Researcher: The most distinctive residue at this site is a histidine, a ring that can both pack and hydrogen-bond, set in a short loop between helices. It belongs to the target, an ArsR family regulatory protein from Alphaproteobacteria.

The target sequence is: MADPDTDPGQGPGGADIDDLAAVYRALGHPARLRILTELAARSQACCGEIVDVLPLAQSTVSQHLQVLKDAGLLTCDVRGRTCCYRLSETAITRAEGLSADLMQRLASSAGVGCRKGIEGKSMETSE

The starting design, an 83-residue minibinder, is: SYEERRREIIEEFEDELRDQKEFYRDMVESVKEAAEEKGISEEGLEEFLEILEDAQEENLKDIYEIYAKRLKELDEEAEEENN

Here is the predicted structure of the unmutated complex.
């Protein structure tokens, strides 16, 4: 009557940190944050609607959309001759979880030999 | 004209580059202030800042590549018009 424990006790690996780094790269541009905010407010938007609210040429907006799509943060639904974008809720939820796990790890390392890492600067000498 | 379109592309490039650099600087300042406020270890802060710095380097590279491609496409259009 033993219960067979499947033991996928693997913790998060380097793939999780690599995934989070890719998300931070994609989010690290103000135009891309504006695109994401617009999509959150509208649930979806076609490229022309996004171009209308940004101070960028259409070809530049299209390249930012491609960066976001390649990072998995949005999906493109082709409707006729246009591509309409929406946020990937799965990717957003995963990124939120990975960010929280990273912040928790950083906070739990607090208090261990911590005073010396940031100072490396010459101090004014009074003598 | 070609000169006007070229100038517009360069101006957009310069604006986007400036915005990206300002965004990154403001973000780093905000992260450092939050880390002090929350007592995050110096090792944790340095690790997080390295991730952000790597992302910034890639984003700057992307900006250069995007606008180099647009200028190349403009040159190709001008050659087709003159032929």
């Amino acid at each position: 009557m033993a219960d067979p424990d499947t033991d996928p006790g693997q913790g998060p690996g380097g793939a999780d940190i690599d995934d989070l780094a890719a998300v931070y790269r994609a989010l690290g541009h103000p135009a891309r944050l504006r695109i994401l905010t617009e999509l959150a407010a509208r649930s979806q938007a076609c490229c022309g609607e996004i171009v209308d609210v940004l101070p960028l040429a259409q070809s530049t907006v299209s390249q930012h959309l491609q960066v976001l799509k390649d990072a998995g943060l949005l999906t493109c639904d082709v409707r006729g001759r246009t591509c309409c974008y929406r946020l990937s809720e799965t990717a957003i939820t995963r990124a939120e979880g990975l960010s929280a796990d990273l912040m928790q790890r950083l906070a739990s390392s607090a208090g261990v030999g911590c005073r010396k890492g940031i100072e490396g600067k010459s101090m004014e000498t009074s003598e | 004209s070609y000169e006007e379109r070229r100038r517009e592309i360069i101006e957009e490039f310069e604006d986007e580059l400036r915005d990206q650099k300002e965004f990154y600087r403001d973000m780093v300042e905000s992260v450092k202030e939050a880390a002090e406020e929350k007592g995050i270890s110096e090792e944790g802060l340095e690790e997080f800042l390295e991730i952000l710095e790597d992302a910034q380097e890639e984003n700057l590279k992307d900006i250069y590549e995007i606008y180099a491609k647009r200028l190349k496409e403009l040159d190709e259009e001008a050659e087709e018009e003159n032929n």

The first candidate makes E12K and E16V in the binder's first helix, and N59Q and I63A in its second. What do the original residues touch?

Modeller: Every structure and binding effect here is computed rather than measured. The starting design has no reliable placement on the target, so I can't assign contacts. This candidate is inferior by the score and also unplaced, which leaves the cause open.

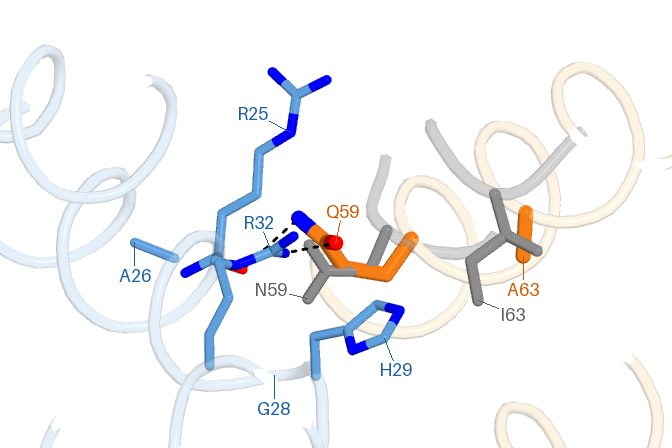
Binder N59Q and I63A near target R25, G28, H29 and R32, with old side chains gray, new ones orange and target residues blue. Throughout, dashed lines are the polar contacts of just the one model drawn; the text counts only contacts that most of the models share.

Researcher: What about E16N with F48W, which removes a charge from the first helix and enlarges a ring on the second?

Modeller: Predicted affinity decreases relative to the start. Neither design docks convincingly, so there is no interface to explain it.

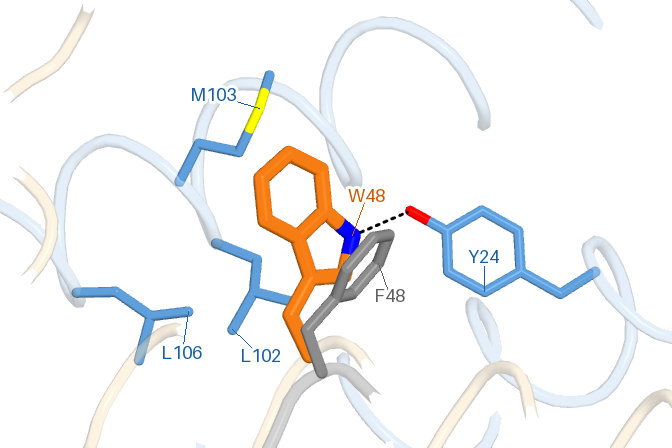
Binder F48W beside target Y24, L102, M103 and L106.

Researcher: Take D19P in the first helix, I40A in the connecting loop, and E42Q and E58D in the second helix.

Modeller: Together they are predicted to be deleterious, and the binder remains unplaced. Proline may disturb the helix, but its effect can't be separated from the others.

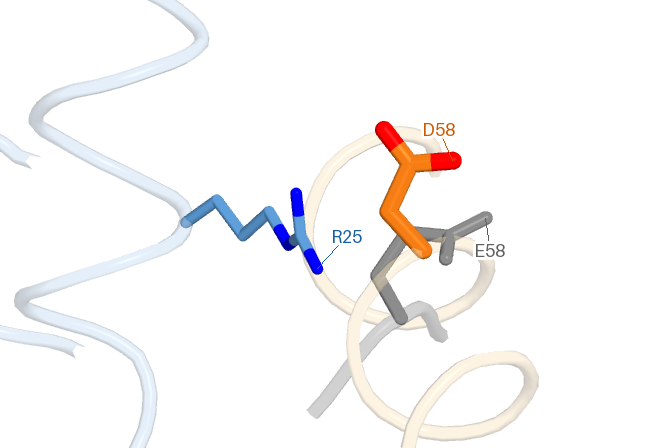
Binder E58D beside target R25.

Researcher: And E12Q in the first helix, with E47T, I51T and R70L in the second?

Modeller: That is a poorer predicted binder than the start. It sheds charges of both signs and some hydrophobic surface, but without a dependable pose I can't say which matters.

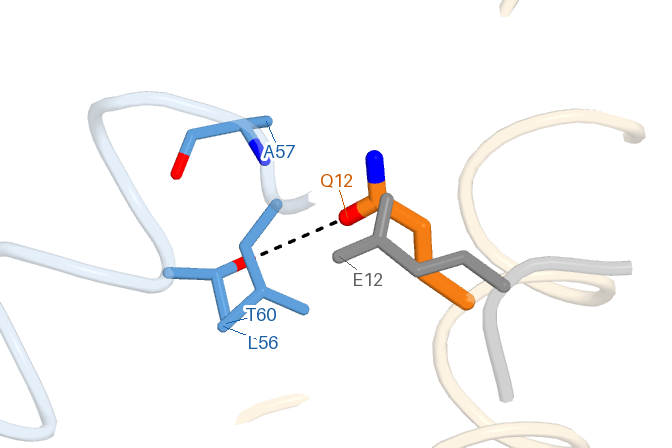
Binder E12Q near target L56, A57 and T60.

Researcher: Y67M alone swaps an aromatic ring on the second helix for a flexible chain. How does it fare?

Modeller: It is inferior by the score. Its position on the target stays uncertain, so contacts offer no explanation.

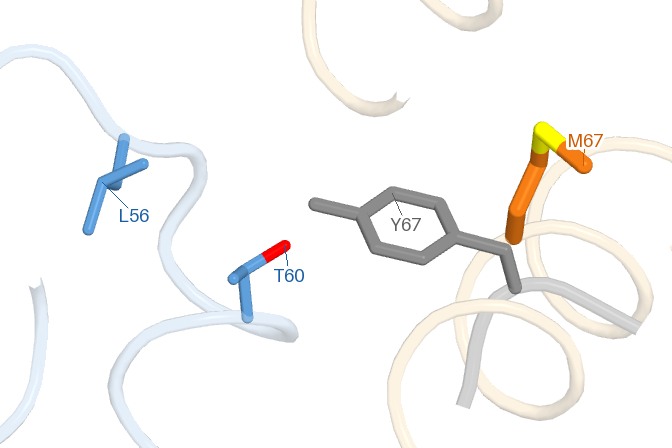
Binder Y67M near target L56 and T60.

Researcher: F23L replaces a ring on the first helix with a smaller hydrophobic group. What happens?

Modeller: Predicted affinity decreases, again with no settled pose. The ring may supply useful surface, though that is only an inference.

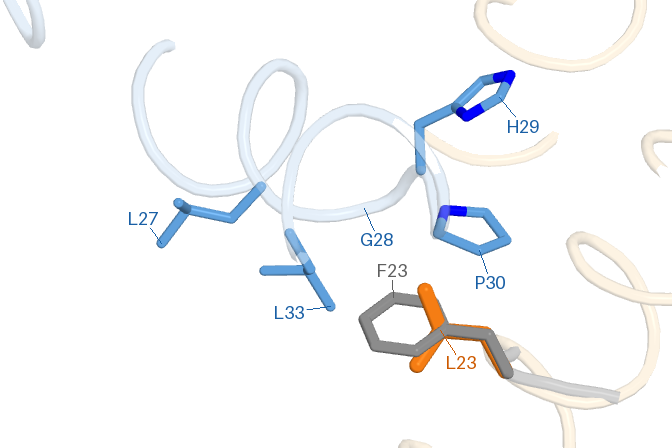
Binder F23L, shown as an overlay, near target G28, H29, P30 and L33.

Researcher: Q20L exchanges a polar amide on the first helix for leucine. What does that do?

Modeller: The glutamine has no assignable partner. Predicted affinity increases greatly, and this candidate becomes the current lead. The binder now takes a definite pose, with L20 against target H29, the loop histidine. Leucine probably covers the ring without the cost of burying a polar group, and it also favors a helix.

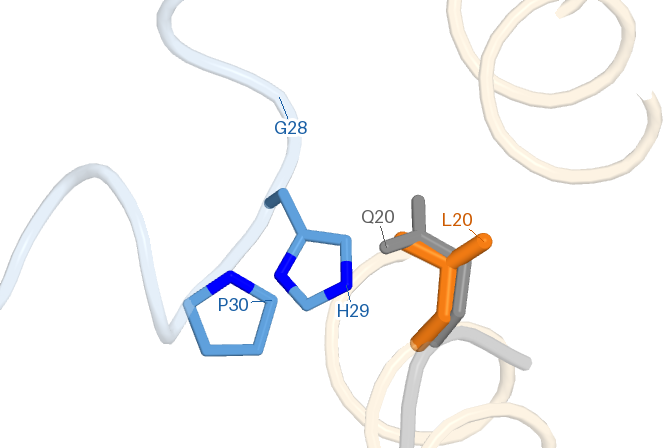
Binder Q20L beside target G28, H29 and P30.

Researcher: Keeping L20, what follows from E16K and F48D?

Modeller: In the current lead, binder E16 lies against target H29 and hydrogen-bonds to it and H64. Binder F48 nestles among target Y24, L102, M103 and L106. The pair is predicted to be strongly deleterious, and the pose is lost. Either could be responsible: lysine cannot accept hydrogen bonds as glutamate does, and aspartate puts a charge into a hydrophobic patch.

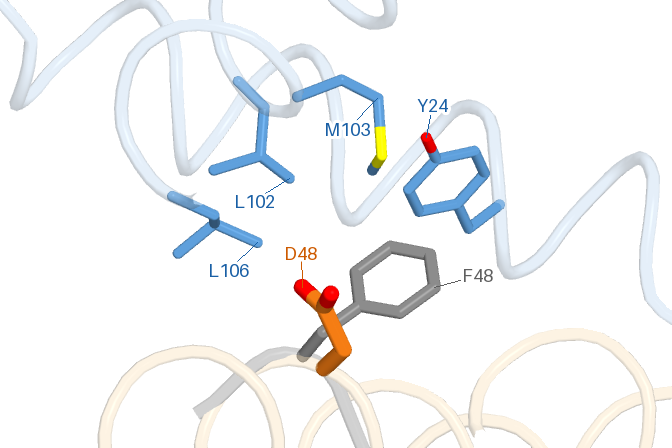
Binder F48D, overlaid near target Y24, L102, M103 and L106.

Researcher: How about I51Y and D62S, both on the second helix?

Modeller: Binder I51 rests on target A21 and Y24, while binder D62 forms a salt bridge with target R25. The candidate is a much poorer predicted binder, with no trustworthy placement. Tyrosine may be too bulky there, and serine cannot keep the charge pairing, but their effects are not separated.

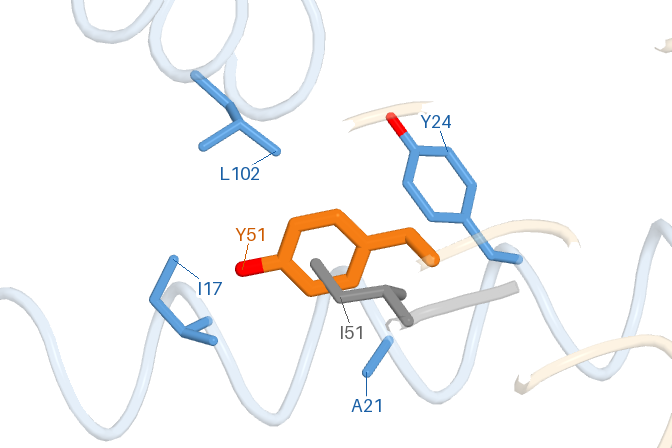
Binder I51Y near target I17, A21, Y24 and L102.

Researcher: What do the binder residues replaced in E12L, E16D, Y24W and N59F contribute?

Modeller: E12 touches target L56 and hydrogen-bonds to T60 and the A57 backbone, while E16 engages the target histidines. Binder Y24 lies on target G28 and bonds to its backbone. N59 bonds to target R32 and the backbone of R25 and G28. The candidate is far inferior by the score and no longer docks reliably. Each substitution removes or repositions a hydrogen-bonding group, so the damage may be shared.

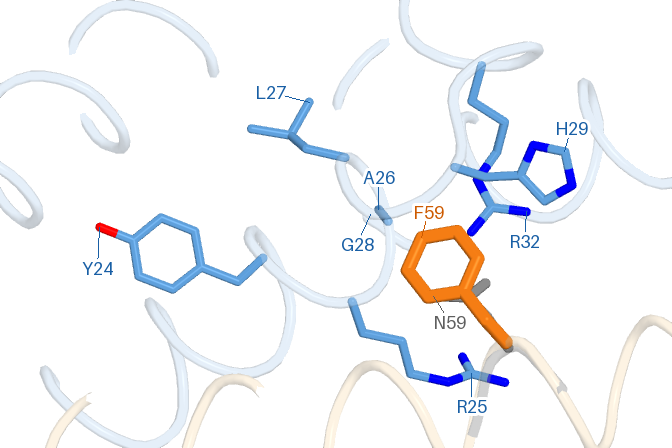
Binder N59F, overlaid near target R25, G28, H29 and R32.

Researcher: What of E47Y, on the second helix?

Modeller: Binder E47 only grazes target L106. The substitution is predicted to be deleterious. The tyrosine finds no lasting partner, although binder I66 gains contact with target T60. The contacts don't clearly explain the decline.

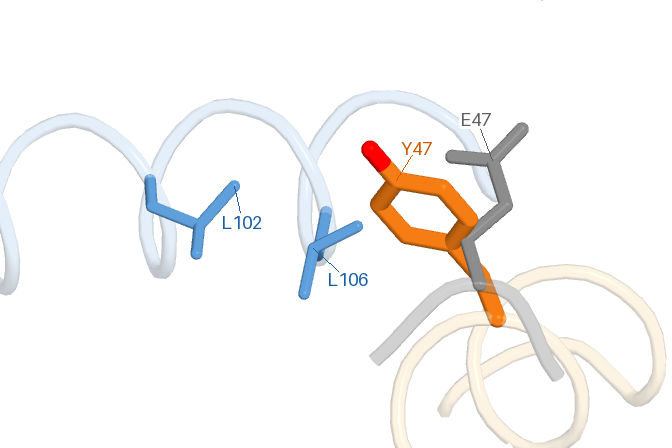
Binder E47Y near target L102 and L106.

Researcher: And N59L by itself?

Modeller: That replaces the binder amide linking target R32 with the R25 and G28 backbone. Predicted affinity decreases sharply, and the pose dissolves. Leucine is similar in size but its side chain cannot hydrogen-bond, so those polar links probably matter. The earlier glutamine and phenylalanine candidates, though confounded, fit a need for both the amide and its short reach.

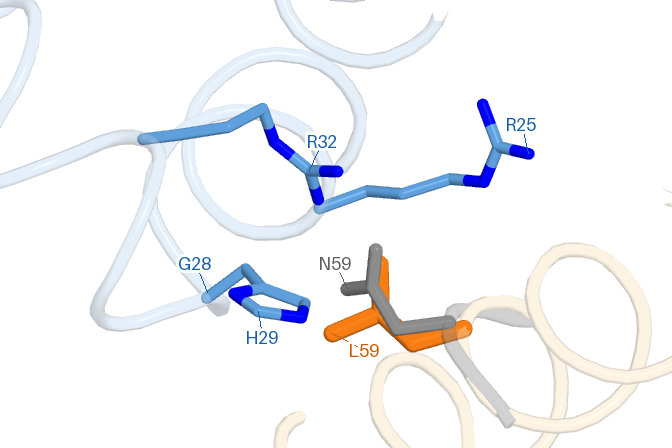
Binder N59L, overlaid near target R25, G28, H29 and R32.

Researcher: Consider I40F in the loop with I66H on the second helix.

Modeller: Binder I40 contacts target L106, and binder I66 contacts target Q63. The candidate is far superior by the score, so both substitutions join L20 in the current lead. F40 spreads across target M103, L106 and A107, while H66 sits against target S59 and T60 and hydrogen-bonds to T60. A broader ring plausibly suits the hydrophobic patch and a polar ring the hydroxyl-bearing one, but neither earns the credit alone.

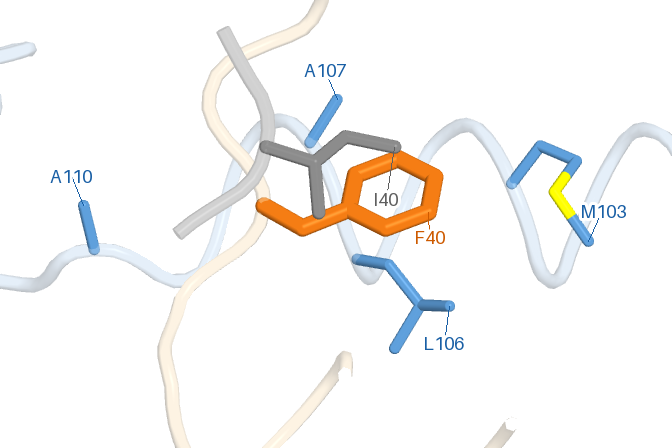
Binder I40F beside target M103, L106, A107 and A110.

Researcher: What does trimming the second helix with I63V do?

Modeller: Binder I63 just brushes target H29. The substitution is predicted to be neutral, and the current lead keeps isoleucine. Valine makes the same glancing contact, so the missing carbon probably contributes little.

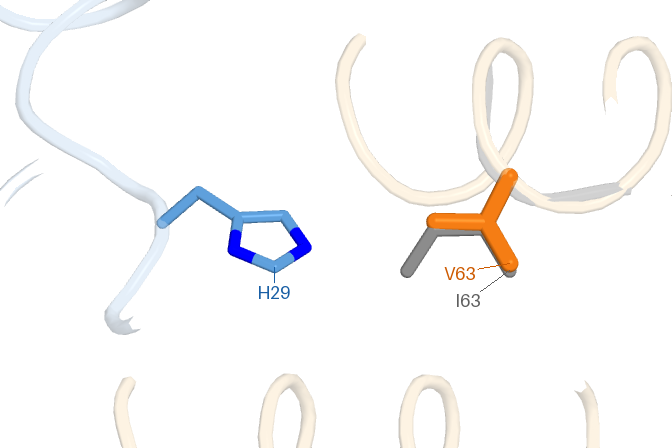
Binder I63V beside target H29.

Researcher: How does E12K combine with E16P?

Modeller: Binder E12 bonds to target T60 and the A57 backbone, and binder E16 to target H29 and H64. This is a far poorer predicted binder, without a credible pose. Both carboxylates are gone and proline may kink the helix, any of which could explain it.

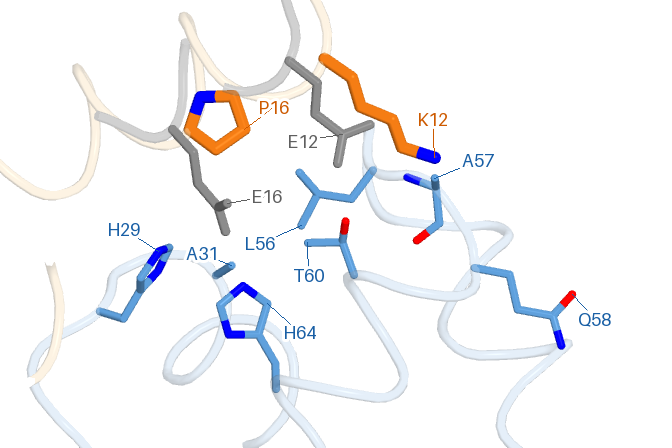
Binder E12K and E16P, overlaid near target H29, L56, A57, T60 and H64.

Researcher: And the opposing charge reversals E16R and R70E?

Modeller: Binder E16 holds the target histidines, and R70, on the second helix, hydrogen-bonds to target T60. The pair is predicted to be highly deleterious, and the placement becomes uncertain. Net charge is preserved, which suggests that the location of each donor and acceptor matters more than the total.

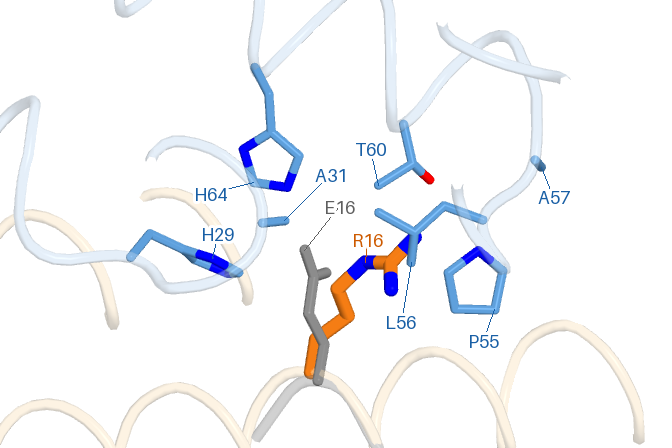
Binder E16R, overlaid near target H29, T60 and H64.

Researcher: What about S30L and A34L on the first helix, with I51L and E58G on the second?

Modeller: Binder S30 and A34 have no persistent target partners. I51 lies on target A21 and Y24, and E58 against target R25. Predicted affinity increases, and all four are carried forward. L30 and L34 still make no stable target contact, while L51 keeps the isoleucine's partners. The G58 backbone hydrogen-bonds to target R25, binder D62 regains its salt bridge to that arginine, and binder F40 loses target M103. Removing the side chain at 58 may let R25 settle closer, but no substitution is isolated.

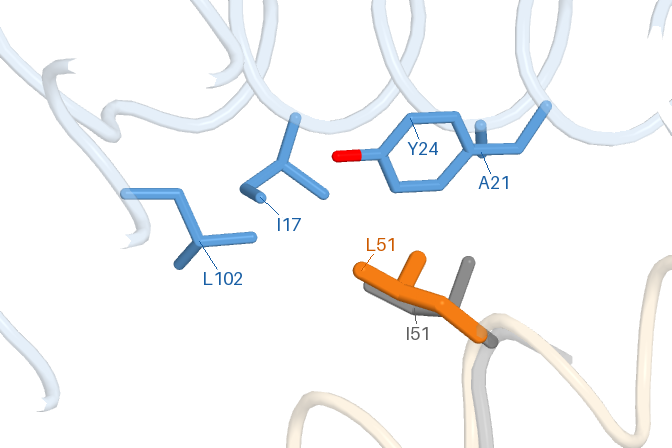
Binder I51L near target I17, A21, Y24 and L102.

Researcher: Which design comes out best overall?

Modeller: That last candidate, which is far superior to the start by the score and has a confidently predicted interface. It carries Q20L, S30L, A34L, I40F, I51L, E58G and I66H.

Its sequence is: SYEERRREIIEEFEDELRDLKEFYRDMVELVKELAEEKGFSEEGLEEFLELLEDAQEGNLKDIYEHYAKRLKELDEEAEEENN

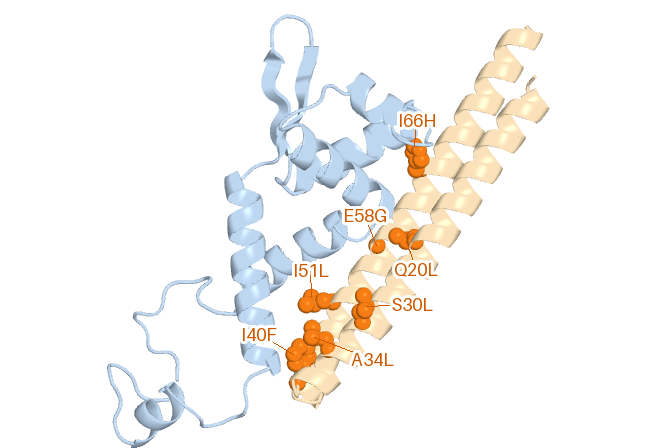
The final complex, with the target pale blue, the binder pale orange and side chains that differ from the start as orange spheres.

Researcher: So what does this target want from a binder?

Modeller: The predictions favor hydrophobic cover on the target's histidine loop, with well-placed polar groups around it. Binder L20 on target H29 is the clearest single gain. Binder F23 covers target G28, P30 and L33, binder Y24 bonds to the G28 backbone, and binder N59 supplies a short amide for the nearby backbone and target R32.

Glutamates are favored at binder 12 and 16, facing target A57 and T60, and H29 and H64, respectively, although neither was changed alone. Binder H66 and R70 also hydrogen-bond to T60. Target R25 is met by binder A55, G58 and the acidic D62, and in the final model binder E47 pairs with target R105.

The hydrophobic patch around target Y24 and L106 takes phenylalanines at binder 40 and 48, with a medium aliphatic side chain at 51. The predictions argue against leucine at binder 23 or 59, methionine at 67 and tyrosine at 47. More tentatively, because these came in combinations, they disfavor positive charge at 12 or 16, proline in the first helix, an acid at 48 or 70, and a bulky ring at 51.